Substitutions in a nanobody against a Maricaulis response regulator receiver protein

The target is a response regulator receiver protein from Maricaulis: MRNRILIVDDDAVNREIFRWSLSGQCEIDELTSGVGAATRIVDVDYDLVVLDVMMPIVGGIEVVEDISRTRADLLPRILVVTAAMSQGLLEQLSPFPLAGVIERPYDPEQISKICEPFLNQH

The starting nanobody, numbered sequentially rather than by an antibody scheme, is: ELQLVESGGGLVQAGGSLTVSCAASGRTSSIIAMGWSRQAPGKERELVAVIVGPSIINYADTVKGRFTISRDNAKNTLYLQMNSLKPEDTAMYYCAAIIRTSTYERYWGQGTQVTVSG

All structures and outcomes here are computed predictions, with no experimental check.

The interface with the target after Y104P is plausibly less stable than in the starting design. The CDR3 tyrosine lies against target I17 and P105 and hydrogen-bonds to the backbone of target Y106. The variant has no reliable pose, but proline probably gives up this reach while constraining the loop.

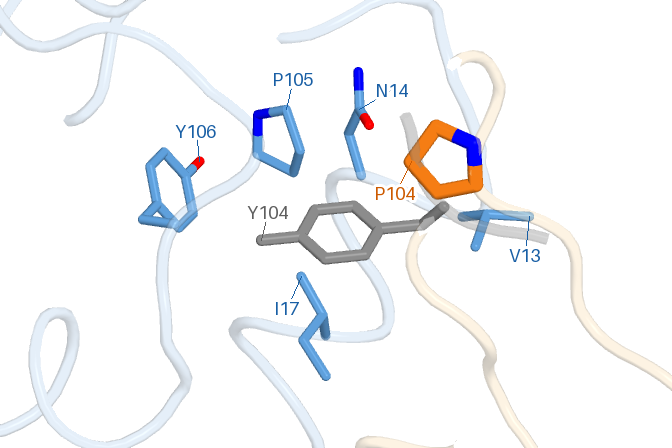
Y104P laid onto the earlier pose near target I17, P105 and Y106, with the old side chain gray, the new one orange and target residues blue. Throughout, dashed lines are the polar contacts of just the one model drawn; the text counts only contacts that most of the models share.

With A33M in CDR1, the complex is predicted to hold about as before. Alanine touches target W20, and methionine extends to I17 and P108 as well. Binder V52 loses its contact with W20, which may offset the gain, and the substitution is not kept.

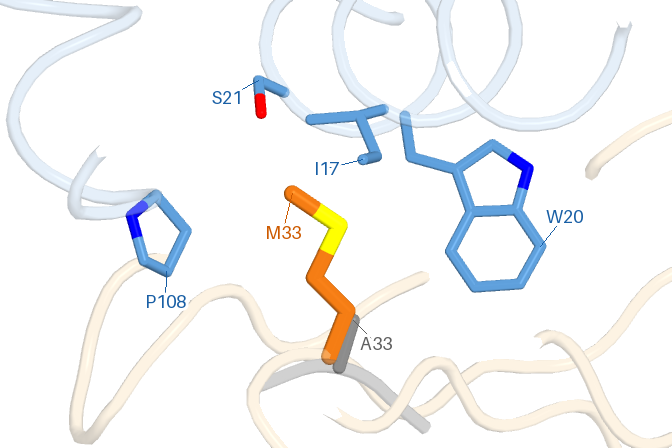
A33M beside target I17, W20, S21 and P108.

If P54N is tested, it should come out level with the running best. The CDR2 proline rests against target E109, whereas asparagine hydrogen-bonds to that residue through its own backbone, apparently an even trade.

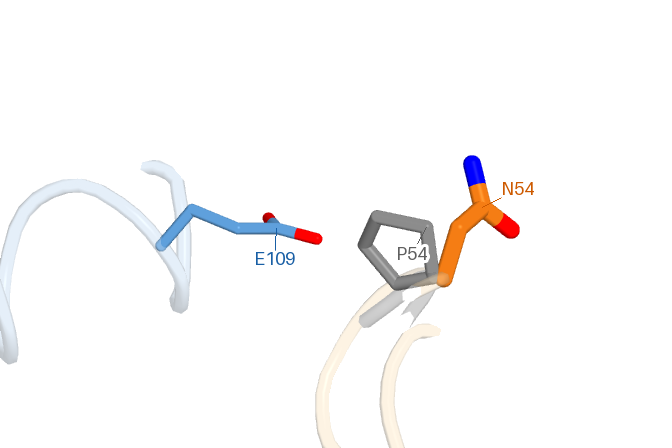
P54N beside target E109.

After R106K, the interface is plausibly as stable as before. Lysine in this CDR3 position does what arginine does, lying along target V13 and E16 and forming a salt bridge with the glutamate.

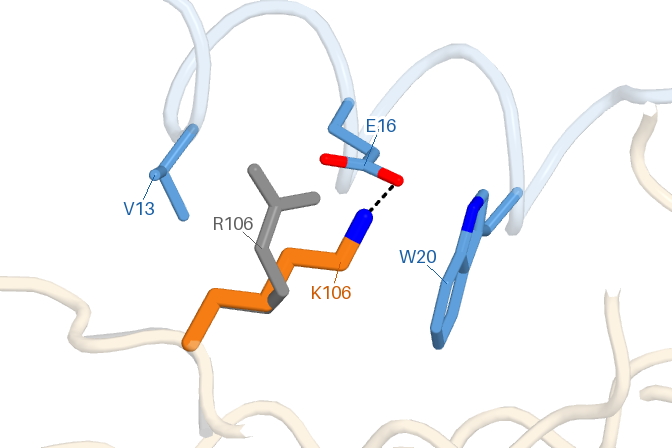
R106K with target V13, E16 and W20.

With I98V/R100S in CDR3, the modelled complex stays about as strong. Binder residue 98 shifts from target I17 and W20 to V13 and I17, and serine only grazes target P105, losing the arginine's hydrogen bond to its backbone. Elsewhere, binder A96 leaves W20, binder N58 trades packing for a hydrogen bond at target S23, and binder K64 no longer sits near the like charge of target R2. These changes may roughly cancel.

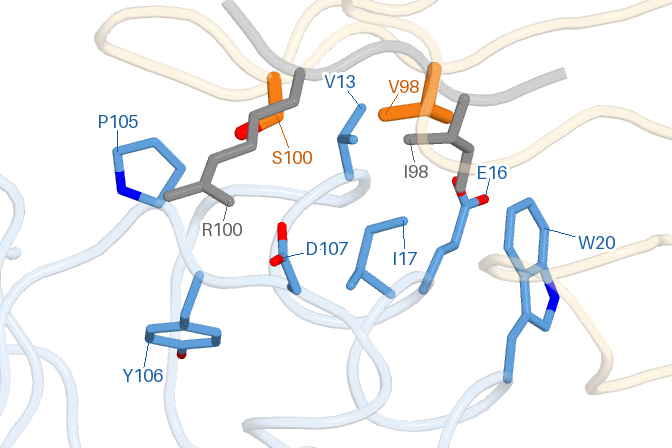
I98V/R100S with target V13, I17, W20 and P105.

Y104W should finish level with the running best. Tryptophan loses the hydrogen bond to the target Y106 backbone but spreads over target V13, N14, I17, R104, P105 and Y106. The broader aromatic surface seems to make up for the missing bond.

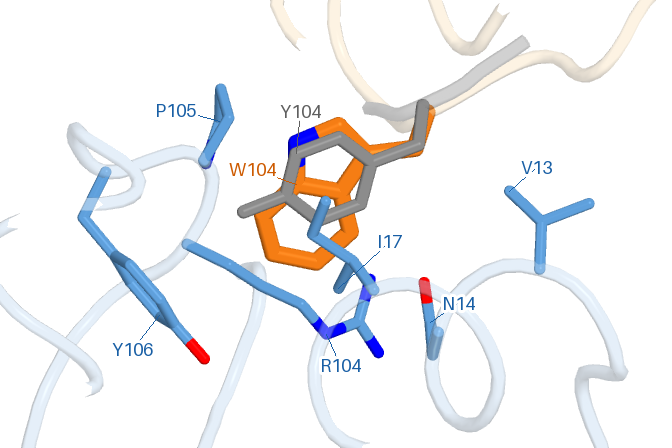
Y104W among target V13, N14, I17, R104, P105 and Y106.

The interface after N58Y/Y104M is plausibly less stable. In CDR2, N58 hydrogen-bonds to the backbone of target W20 and touches S23, a short-range arrangement that tyrosine is unlikely to reproduce. Methionine also removes the ring at binder position 104. With no dependable pose, neither substitution can be singled out.

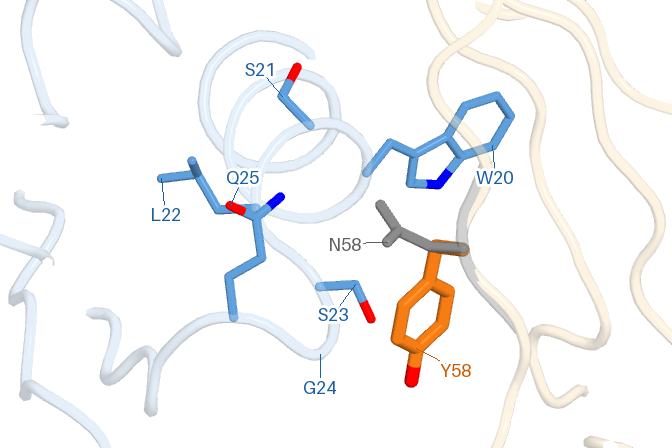
N58Y laid onto the earlier pose, near target W20 through Q25.

Owing to R106L, the complex is predicted to strengthen, and this variant replaces the starting design as the running best. Leucine gives up the contact and salt bridge with target E16, keeps V13 and gains W20. Since lysine preserves the bridge without benefit, nonpolar contact with the tryptophan appears to be worth more here than the charge pair.

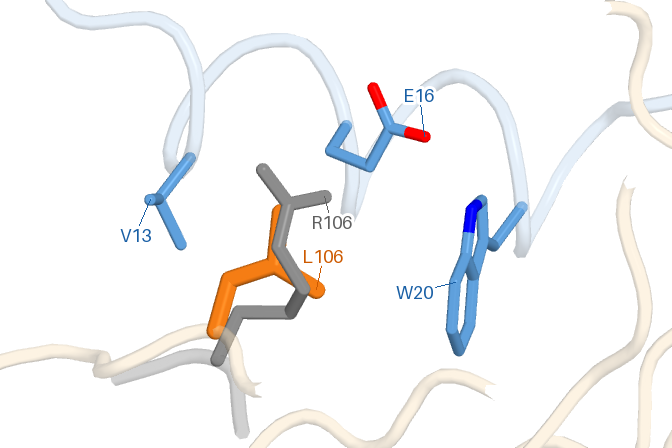
R106L with target V13, E16 and W20.

If Y59F/I98T is tested, it should fall far behind the running best. Y59 in CDR2 only brushes target S23 and G24, while binder I98 sits against target I17 and W20. A smaller, polar threonine on that hydrophobic patch is the likelier cause, although the substitutions are not separated and the variant cannot be placed with confidence.

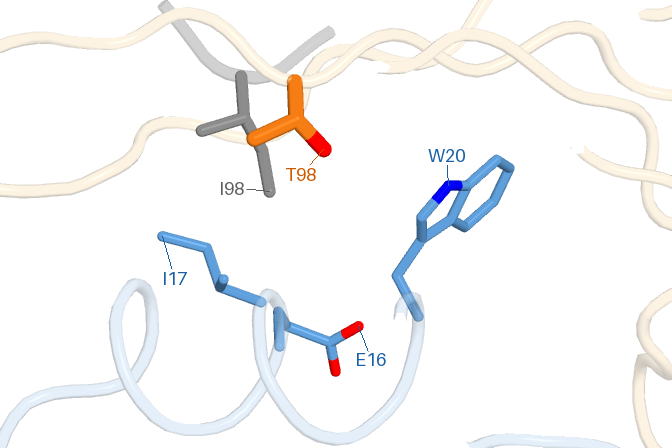
I98T beside target E16, I17 and W20.

After M34S, the interface is plausibly about as stable as it was. Methionine and serine alike make only marginal contact with target W20, so this CDR1 side chain probably contributes little to the interface. Methionine stays.

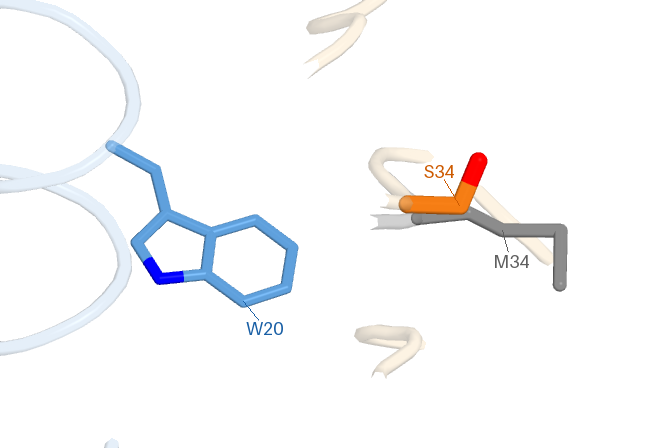
M34S near target W20.

Owing to N58D, the predicted complex weakens greatly. In the running best, the asparagine hydrogen-bonds to the backbone of target W20 and S21 and leans on S23. Aspartate is nearly the same shape, but its side chain cannot donate a hydrogen bond. No trustworthy pose emerges, though a negative charge facing backbone carbonyls would explain the loss.

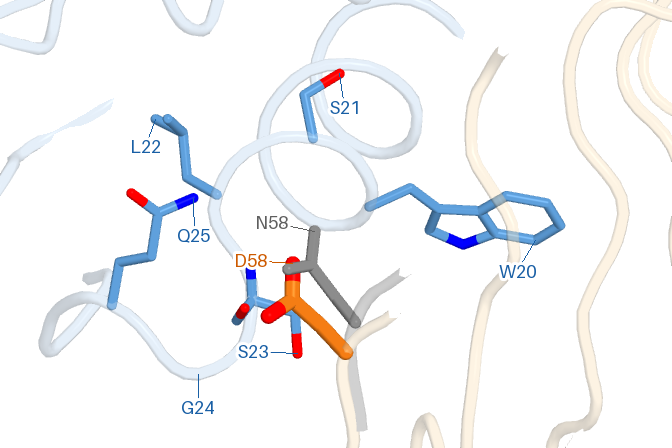
N58D near target W20, S21 and S23.

V50L/N58V should also come out far behind the running best. Valine at 58 cannot make the amide's hydrogen bonds, and leucine may crowd target W20 where V50 of CDR2 already meets it. The placement is too uncertain to divide the blame, but the result agrees with the other replacements of N58.

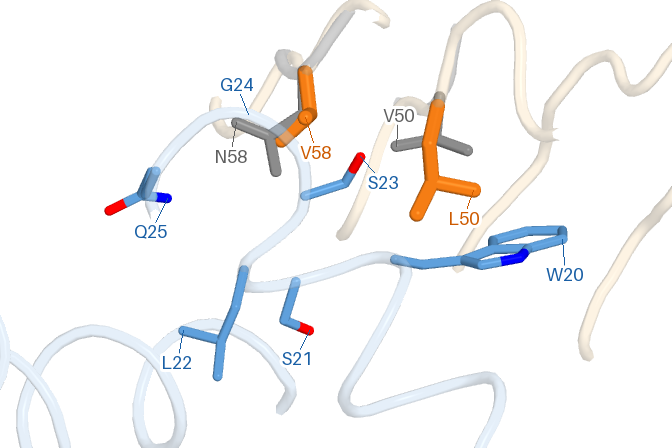
V50L/N58V laid onto the earlier pose, near target W20, S21 and S23.

The interface after P54H/R100Q is plausibly as stable as before. Histidine, like asparagine earlier, hydrogen-bonds through its backbone to target E109. Glutamine stays against target P105 but loses the bond to its backbone, along with the salt bridge to target D107 that R100 makes in the running best. Those polar contacts appear dispensable, and neither substitution is carried forward.

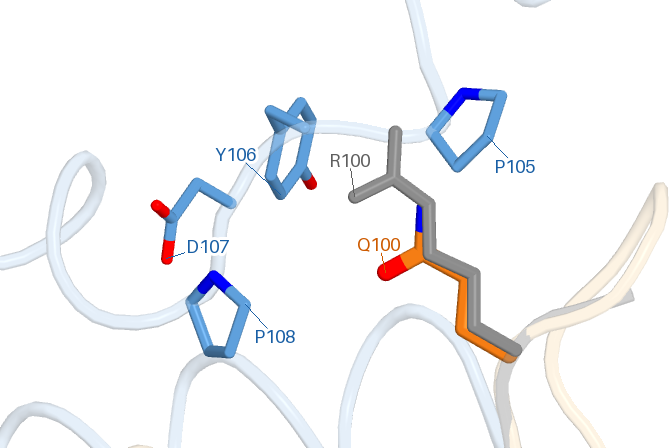
R100Q beside target P105, Y106, D107 and P108.

Owing to I32F/I56Q, the modelled complex strengthens greatly, making this the running best. In CDR1, phenylalanine keeps the contact with target P108 and adds I17. In CDR2, glutamine still lies against target E109 but adds hydrogen bonds to target S112, to the backbone of S21 and, through its own backbone, to E109. An amide seems well suited to this polar edge, though either substitution could carry the gain. It comes despite binder V52 leaving target W20, P54 leaving E109, and R100 losing its bond to the P105 backbone.

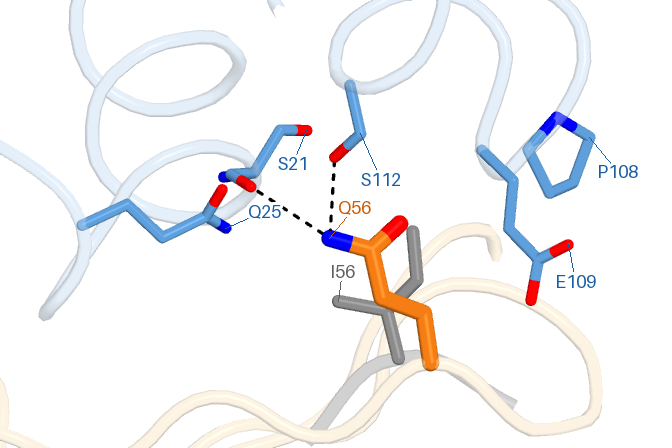
I56Q among target S21, E109 and S112.

If V50W/Y104L is tested, it should trail the running best by a wide margin. Tryptophan is probably too large for the place of binder V50 against target W20. Leucine lacks the ring and hydroxyl with which binder Y104 covers target I17, P105 and Y106 and bonds to the Y106 backbone. Either or both may matter, as there is no credible pose to inspect.

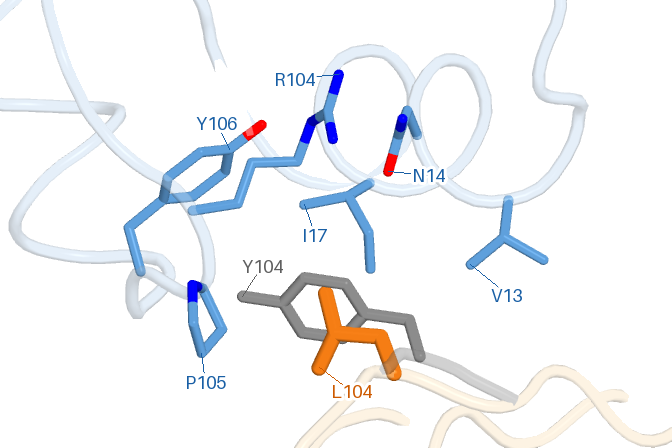
Y104L near target I17, P105 and Y106.

After G35I/S55K, the interface is plausibly much less stable. G35 in CDR1 lies just within reach of target W20, where a branched side chain may not fit. S55 in CDR2 hydrogen-bonds to target E109, and lysine could lose that geometry despite its complementary charge. The variant's position is unresolved, so both explanations are tentative.

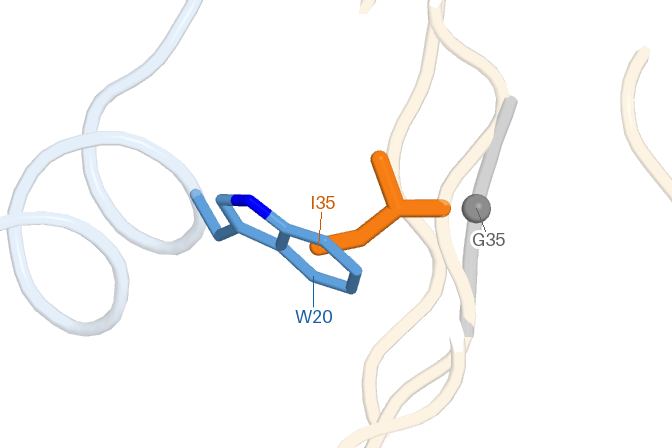
G35I laid onto the earlier pose, beside target W20.

With A33M made on the present running best, the complex is predicted to strengthen greatly, and the substitution is kept. Methionine spans target I17 and W20, where alanine reaches only W20. Binder F32 moves from target I17 and P108 to Y106, binder V52 gains target S21 and E109, and binder R100 loses its salt bridge with D107. The same substitution is neutral in the starting design, so its value seems to depend on those acquired since, perhaps through repacking with the neighbouring F32.

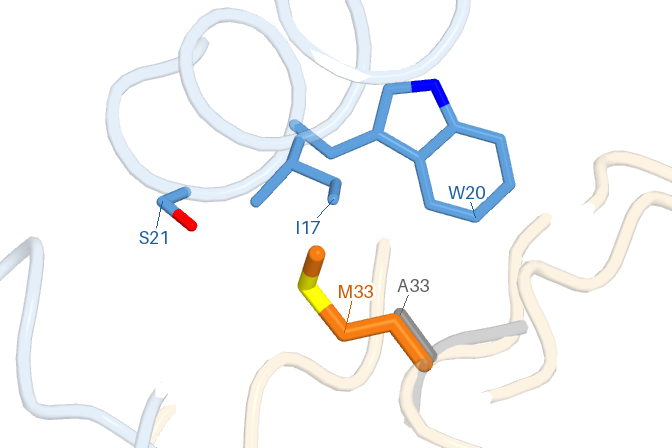
A33M with target I17, W20 and S21.

The best design overall is I32F/A33M/I56Q/R106L, with a confidently modelled interface and much better predicted binding than the start: ELQLVESGGGLVQAGGSLTVSCAASGRTSSIFMMGWSRQAPGKERELVAVIVGPSQINYADTVKGRFTISRDNAKNTLYLQMNSLKPEDTAMYYCAAIIRTSTYELYWGQGTQVTVSG

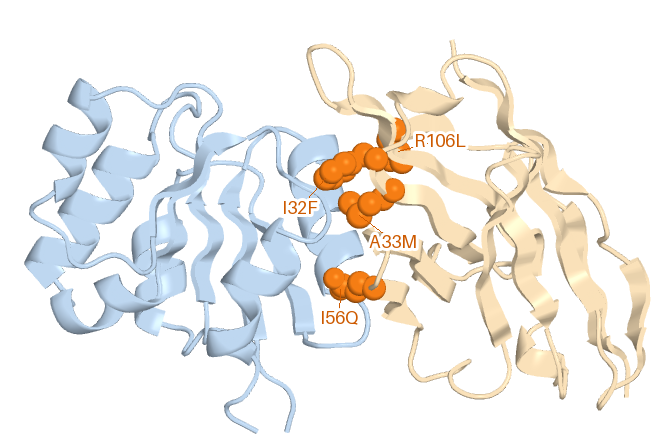
The final complex, with the target pale blue, the binder pale orange and the side chains that differ from the start as orange spheres.

The predictions favor a close hydrophobic fit around the target helix bearing V13, I17 and W20. Binder M33, L47, V50, A96, I98 and L106 surround W20, with leucine preferred to a charged residue at 106, and methionine helping at 33 once F32, Q56 and L106 are present. Next to this patch, F32 meets target Y106, and binder position 104 does best with an aromatic ring, tyrosine or tryptophan, over target I17 and P105.

In CDR2 they favor neutral hydrogen-bonding side chains: N58 against the target backbone at W20, S21 and S23, Q56 toward target S21 and S112, and S55 toward target E109. Binder positions 34, 54 and 100 tolerate the replacements tried. The clearest things to avoid are aspartate at 58 and proline at 104. On the weaker evidence of paired substitutions, the predictions also disfavor other replacements of N58, extra bulk at 35 or 50, lysine at 55, a polar residue at 98 and an aliphatic one at 104.